# Swapping residues in an antibody against a bacterial nucleotidyltransferase

The target was a bacterial nucleotidyltransferase: MERLKQRIALAKKALITLQELENEPESKVRRDASIQRFEYSFEAMWKLAKQYLNEIEGLDIGSPKGVIRACFQVNILTHAQAQQALTMADDRNLISHTYNEFLAEEIYGRIKDYQILMWDWLNQLAKSLDRTQLPPK

The starting antibody Fv, with heavy (H:) and light (L:) chains each numbered sequentially, was: VH: QITLKESGPTLVKPTQTLTLTCTFSGFSLSDDDVFVSWIRQPPGKALEWLASIWSDGLKFNNPSLKSRLTVTKDTSKNQVVLTMTNMDPVDTATYYCARSDDGKKKIFVFDVWGQGTLVTVSS VL: DIQMTQSPSSLSTSVGDRVTITCRASQGISNSLAWYQQKPGKAPKLLIYAASSLESGVASRFSGSGSGTDFTFTISSLQPEDVATYFCQQNDRSPLTFGQGTKLEIK

Predicted complex (target, then binder):
Amino acid sequence: MERLKQRIALAKKALITLQELENEPESKVRRDASIQRFEYSFEAMWKLAKQYLNEIEGLDIGSPKGVIRACFQVNILTHAQAQQALTMADDRNLISHTYNEFLAEEIYGRIKDYQILMWDWLNQLAKSLDRTQLPPK
Amino acid sequence: QITLKESGPTLVKPTQTLTLTCTFSGFSLSDDDVFVSWIRQPPGKALEWLASIWSDGLKFNNPSLKSRLTVTKDTSKNQVVLTMTNMDPVDTATYYCARSDDGKKKIFVFDVWGQGTLVTVSS
Amino acid sequence: DIQMTQSPSSLSTSVGDRVTITCRASQGISNSLAWYQQKPGKAPKLLIYAASSLESGVASRFSGSGSGTDFTFTISSLQPEDVATYFCQQNDRSPLTFGQGTKLEIK
């Protein structure tokens, strides 16, 4: 329970840094910063979901796509959200293994939608945690 | 060409364990986005989703049957196996295996089905 | 669980007629609905996903519409080979659930 609350706080902090870039003028520097902040926001987000699935659902899942699929199965994500989240995981993987200006522009064009998705995902996990009222384990 | 085929016993006595094998070709469970599911149809009734399994071993069972179902895979043989314990006459149904591809905007939509196998549970 | 209710349960009509089948979800499922065709003695075949997207290789006389709780499946001009049972399926949330089907026959 305390670990899960800590991960919620970490994911919120990461998402706030990504959102703050909306106050910057468009530039190559803002794009590259947005991609970096997207990377660690995604990492924080799927690790939060992994922890939730382990503590609340008893599932031990070692991959981002597996976590996304499980979140659909336990009704944290809808079909549309899970589909978008799987695409988001693909983009995160592309960043880690391949860099070029074309890919950077394509991914940057989707980051706002991914930010909204990750906020919705975090809020749904937090809401589900409160609703379960599970004692600390 | 993608195909799936169910095999196993067609007659089972009450309380026995049913084991069905889905053998498929034209795709592999080594693909991250593809999964195989078991779905049954009792005579004259709606289809019922039973279980799903992915390449990484992630699996989900219908909660109404959770303790009775085991799903496993053998990726090298292109097989998925369903085991269902304590069979009852109400479990008489046609059993299908089916494929889904999450990478094509069809999450949990079954785009290719096996022909099905009728399993009768009778004393 | 989300219950899927189809109507009518059966339908008999003539070649060339427009066919309409409805599916209702017990709660909102956005557009997360698929339609299947099942001919006698055969496995279901996917026709439509995401409420209105036609699966590759499926005839254009088949269409789907709706969102939320109310969905419609249409055959614009019935053909003899369309004799089958038609099922809806929601994939918005687990467990996945199916309608009980609509049996379509030709007079």

Structures and outcomes alike were computed, so each verdict came from a predicted interface rather than a laboratory measurement.

1. The first swap, L:R93Y, replaced a CDR-L3 arginine that grazed target Phe72 and Asn75. The candidate ranked lower than the starting design, which remained the reference. Its placement was uncertain, so contacts could not explain the drop.

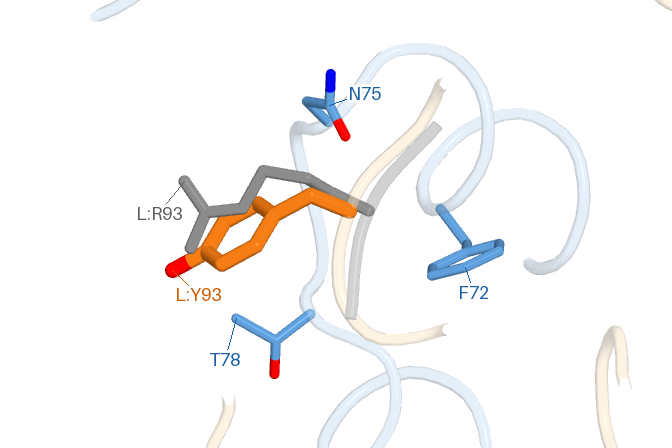
L:R93Y with target Phe72, Asn75 and Thr78, showing the old side chain in gray, the new in orange and target residues in blue. Here and below, any dashes link polar atoms that lie close in one sampled model; the text follows the consensus of the predictions, so the two can differ.

2. H:D32P, H:D56I and L:D92L came together. H:Asp32 had a backbone hydrogen bond to target Arg69, H:Asp56 skimmed target Ser63 and Gly66, and L:Asp92 bonded backbone to backbone with target His79. The combination was predicted to be damaging. No reliable pose emerged; losing negative charge may have mattered, but no single swap could be blamed.

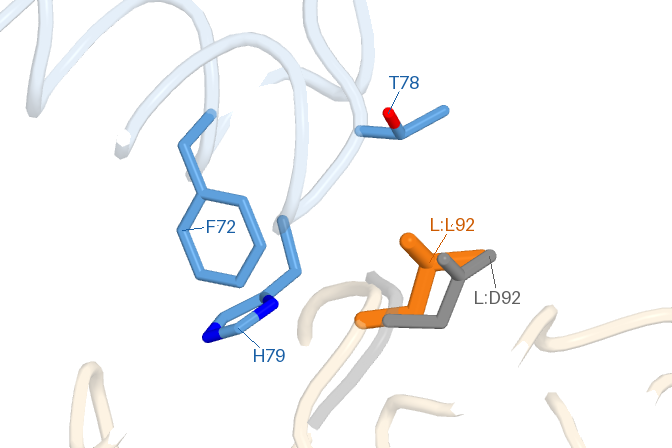
L:D92L, overlaid on the reference pose, with target Phe72, Thr78 and His79.

3. H:W54E put glutamate in place of a CDR-H2 tryptophan that rested against target Arg69. The calculation disfavored it and could not settle on an arrangement. Aromatic rings pair well with arginine's flat, charged end, and an opposite charge was apparently no substitute here.

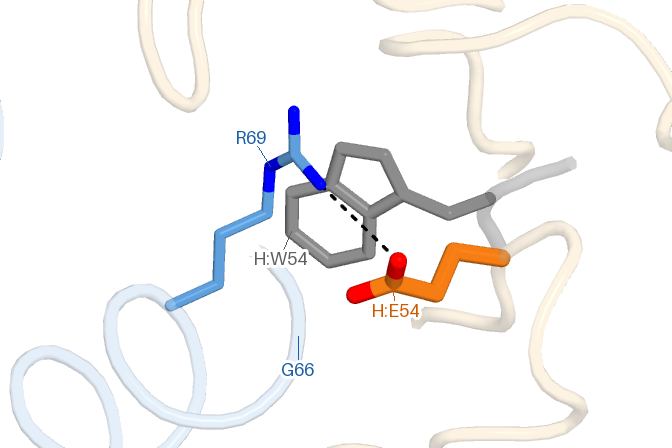
H:W54E with target Gly66 and Arg69.

4. H:W54Y exchanged the same tryptophan, lying on target Arg69, for tyrosine. The modelled interaction got stronger, and this candidate became the reference. H:Tyr54 kept the contact, so its smaller, more polar ring may simply have fitted the arginine better.

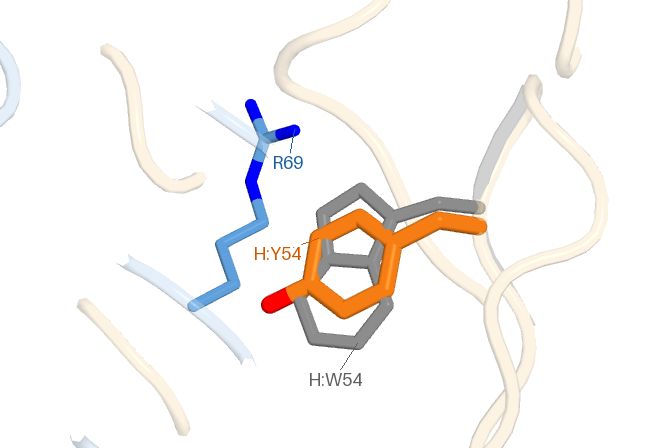
H:W54Y beside target Arg69.

5. The next candidate combined H:K105H, H:I107P and L:N91K. On the target, H:Lys105 had leaned on Gln83, H:Ile107 had covered His79, Gln83 and Leu86, and L:Asn91 had brushed Phe72 and His79. The set was predicted to be tolerated, leaving the reference unchanged. H:Pro107 gained a backbone hydrogen bond to target His79, which L:Lys91 also pressed against, but it lost target Leu86, and H:His105 hardly reached target Gln83. Gains and losses plausibly cancelled.

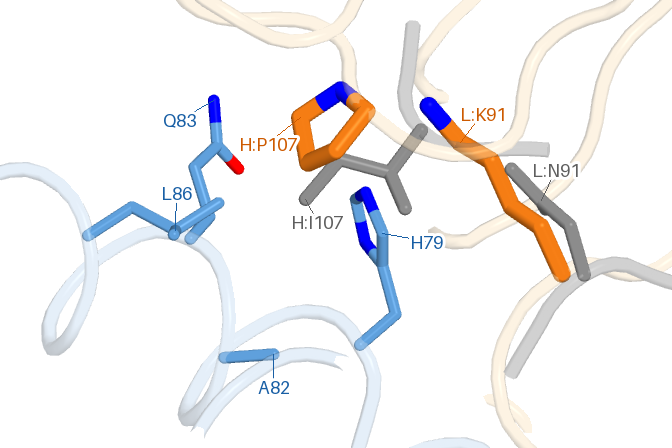
H:I107P and L:N91K with target His79, Ala82, Gln83 and Leu86.

6. H:Y54W, H:I107P and L:L96F changed the tyrosine on target Arg69, the isoleucine on target His79, Gln83 and Leu86, and a leucine just reaching target Phe72. The ranking hardly moved, and none was kept. H:Trp54 met target Arg69 and Gln73, H:Pro107 again bonded to target His79, and L:Phe96 settled against target Phe72. The latter swaps may have offset the return to tryptophan.

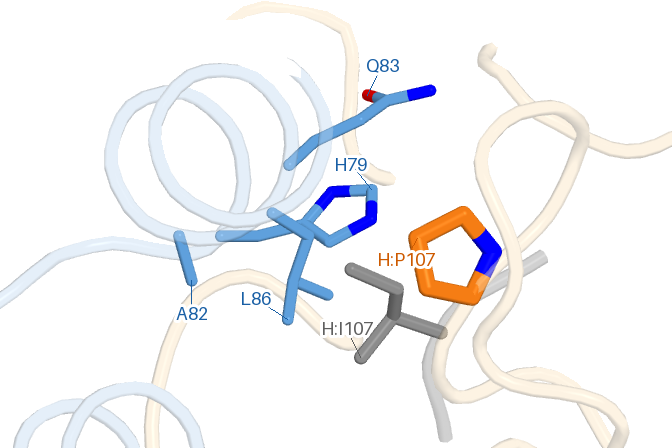
H:I107P with target His79, Ala82, Gln83 and Leu86.

7. H:K106E reversed the charge of a CDR-H3 lysine with no lasting target contact. This candidate ranked lower. H:Glu106 hydrogen-bonded to target His79, as did L:Asn91, while H:Lys105 lost its packing against target Gln83. The new bonds may have come at the cost of a less suitable loop arrangement.

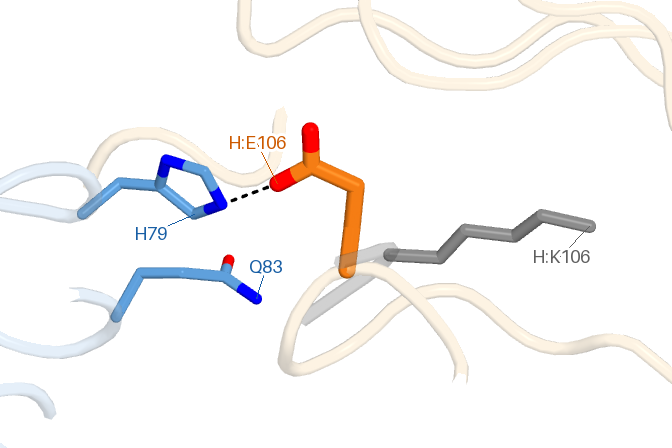
H:K106E with target His79 and Gln83.

8. H:I107L was paired with L:N91I. The old isoleucine lay across target His79, Gln83 and Leu86, while the asparagine only skirted target Phe72 and His79. The pair was favored by the calculation and carried forward. H:Leu107 gave up target Leu86 but added a backbone hydrogen bond to target His79, and L:Ile91 nestled against that histidine. A snugger fit there probably helped, though neither swap was isolated.

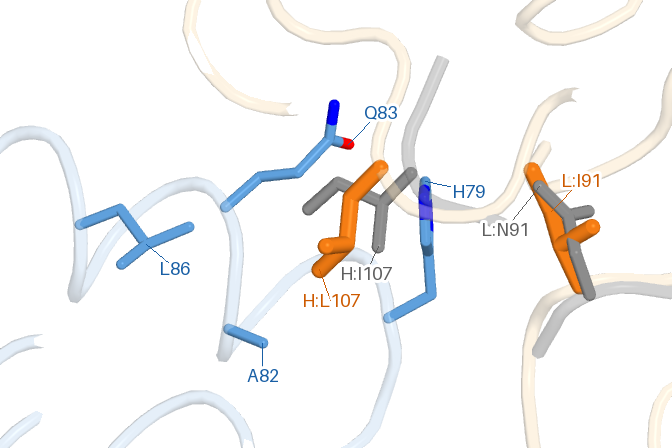
H:I107L and L:N91I with target His79, Ala82, Gln83 and Leu86.

9. H:F60E replaced a CDR-H2 phenylalanine that sat against target Leu59, Ala70 and Gln73. The modelled interaction got much weaker, with no dependable pose. The likely reason was that a charged carboxylate suited this partly nonpolar patch far less than a ring did.

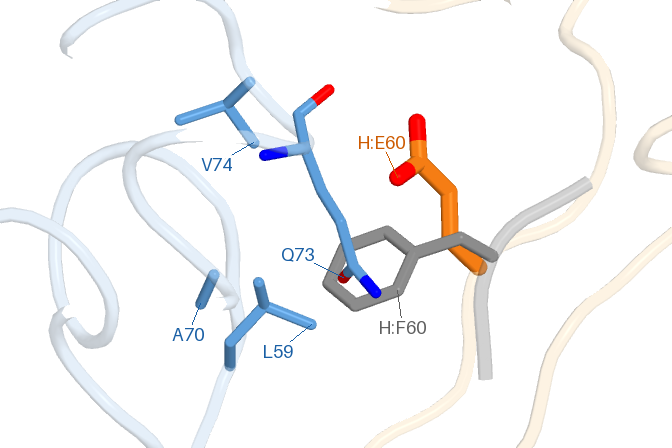
H:F60E with target Leu59, Ala70, Gln73 and Val74.

10. H:Y54K, H:F60M and L:D92S altered the ring on target Arg69, the ring on target Leu59, Ala70 and Gln73, and the aspartate that touched target Thr78 and bonded to the His79 backbone. The candidate ranked far lower and could not be placed with confidence. Removing both rings was a plausible cause, although the swaps could not be separated.

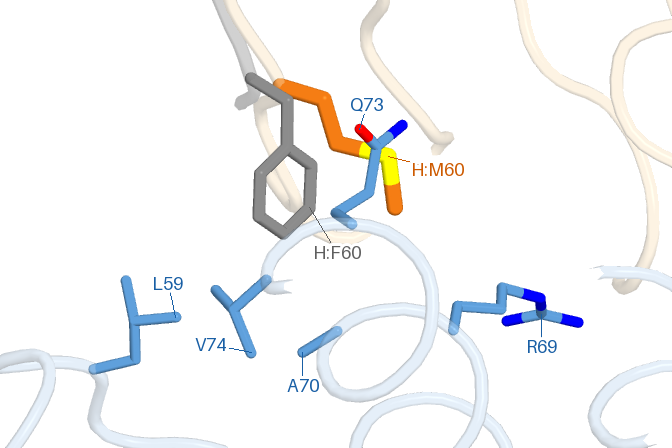
H:F60M, overlaid on the reference pose, with target Leu59, Arg69, Ala70, Gln73 and Val74.

11. H:D56E, H:V109T and L:L96V followed. H:Asp56 had grazed target Gly66, H:Val109 had no consistent target partner, and L:Leu96 had rested on target Phe72. The calculation was indifferent, so the reference stood. H:Glu56 formed a salt bridge with target Arg69, perhaps balancing the looser contact of L:Val96 with target Phe72, while H:Thr109 stayed uninvolved.

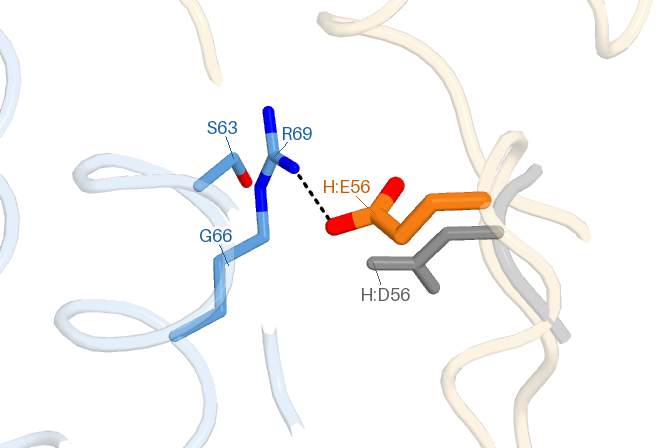
H:D56E with target Ser63, Gly66 and Arg69.

12. H:S52Q and L:D92Y enlarged a serine at the edge of target Gln73 and the aspartate contacting target Thr78 and the His79 backbone. Together they were predicted to be damaging. Both new residues made the same contacts as before, which left the decline unexplained.

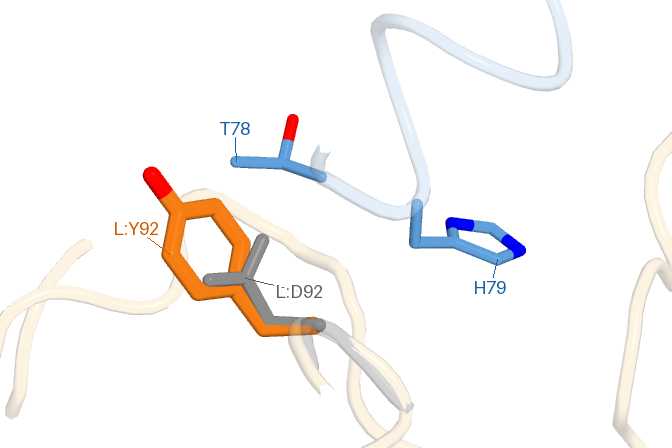
L:D92Y with target Thr78 and His79.

13. H:L107G removed the side chain of a leucine that lay against target His79 and Gln83 and had a backbone hydrogen bond to the former. The swap was predicted to be tolerated, but was not adopted. H:Gly107 made only glancing contact with either residue, suggesting that hydrophobic bulk here contributed little.

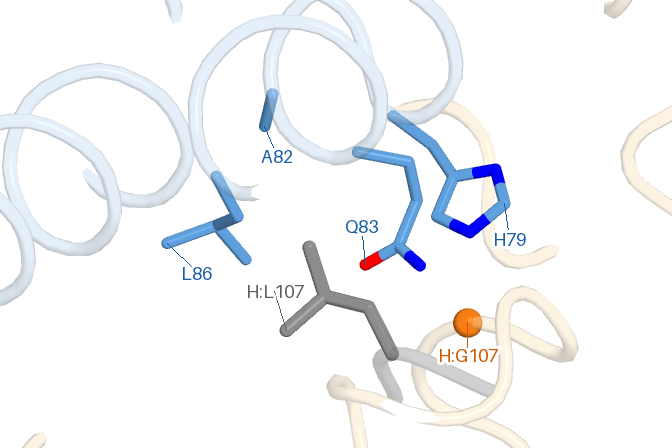
H:L107G with target His79, Ala82, Gln83 and Leu86.

14. H:D102E, H:F108Y and L:L96V were made together. H:Asp102 had a salt bridge to target Arg69 and touched target Leu86, H:Phe108 met target Phe72 and Gln73, and L:Leu96 also met Phe72. The set was predicted to be advantageous and became the reference. H:Glu102 kept those contacts and added a backbone hydrogen bond to target Gln83, H:Tyr108 hydrogen-bonded to target Gln73, and L:Val96 drew back. H:Asp56 also took over from H:Asp33 in bridging to target Arg69. The new polar contacts may collectively have explained the gain.

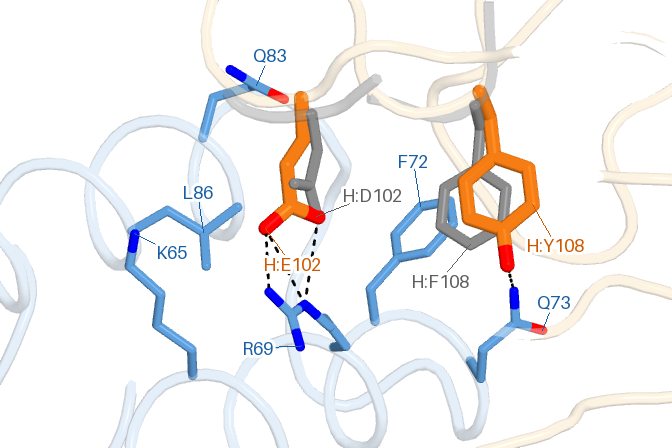
H:D102E and H:F108Y with target Lys65, Arg69, Phe72, Gln73, Gln83 and Leu86.

15. H:E102D and L:I91N restored two starting residues, replacing the glutamate that engaged target Arg69, Gln83 and Leu86 and the isoleucine on target His79. The modelled interaction weakened. H:Asp102 retained the glutamate's contacts and L:Asn91 added a hydrogen bond to target His79, but H:Asp56 lost its salt bridge and H:Leu107 its backbone bond to that histidine. The cost may therefore have been indirect.

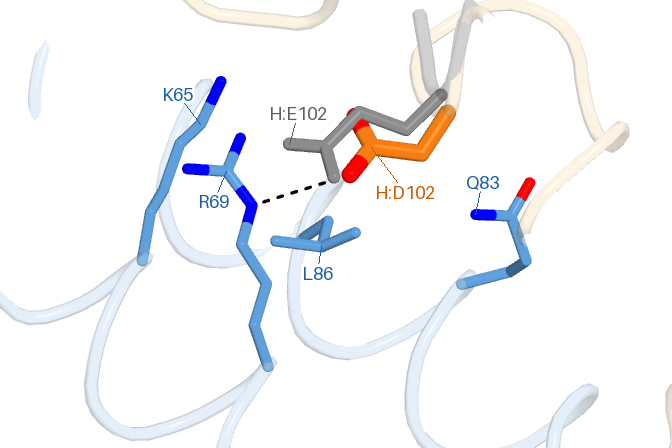
H:E102D with target Lys65, Arg69, Gln83 and Leu86.

16. H:L107D introduced aspartate where leucine had both packing contacts and backbone hydrogen bonds with target His79 and Gln83. The candidate ranked higher and became the reference. H:Asp107 kept the backbone bond to target His79 and added side-chain hydrogen bonds to both residues, although H:Asp33 lost a salt bridge to target Lys65. Since glycine had roughly matched leucine, this spot seemed to reward polar bonding more than bulk.

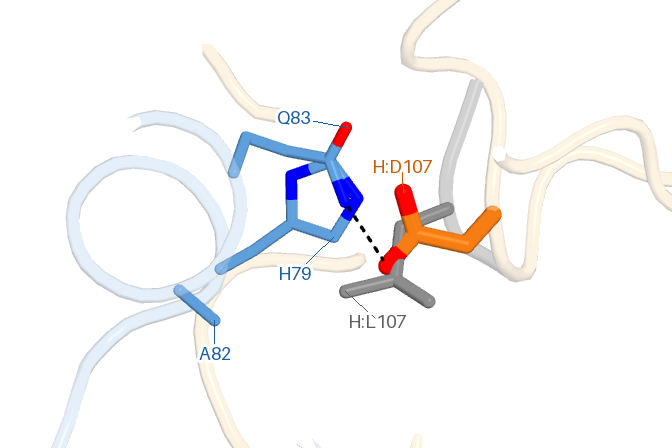
H:L107D with target His79, Ala82 and Gln83.

Candidate 16 was the best overall, ranking far above the start with a confidently predicted interface. It carried H:W54Y, H:D102E, H:I107D, H:F108Y, L:N91I and L:L96V.

Its sequence was: VH: QITLKESGPTLVKPTQTLTLTCTFSGFSLSDDDVFVSWIRQPPGKALEWLASIYSDGLKFNNPSLKSRLTVTKDTSKNQVVLTMTNMDPVDTATYYCARSDEGKKKDYVFDVWGQGTLVTVSS VL: DIQMTQSPSSLSTSVGDRVTITCRASQGISNSLAWYQQKPGKAPKLLIYAASSLESGVASRFSGSGSGTDFTFTISSLQPEDVATYFCQQIDRSPVTFGQGTKLEIK

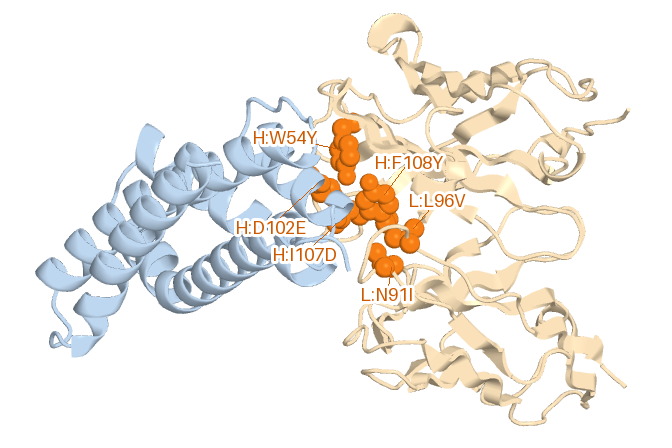
The whole final complex, with the target in pale blue, the binder in pale orange and side chains that differ from the start as orange spheres.

The predictions favored a binder that surrounded target Arg69 with both rings and acids. Tyrosine did best at H:54, H:Leu58 added nonpolar contact, and H:Asp56 and H:Glu102 supplied salt bridges. Further along that target helix, H:Phe60 covered Ala70 and Gln73, while H:Tyr108 and L:Ser94 each combined contact with Phe72 and a hydrogen bond to Gln73.

Around target His79 and Gln83, the favored arrangement was a small hydrogen-bonding acid at H:107, supported by nonpolar L:Ile91, the backbone of L:Asp92 and the long side chain of H:Lys105. The evidence was clearest for H:Tyr54, H:Phe60 and H:Asp107, each tested through a single swap; the other retained changes arrived in groups.

The calculations argued against replacing the rings at H:54 and especially H:60 with charged side chains. They also favored keeping L:Arg93 and H:Lys106, peripheral as they first looked, and, less certainly, L:Asp92, which was only changed alongside other residues. Acid was not welcome everywhere near target His79: it was favored at H:107, but best avoided next door at H:106.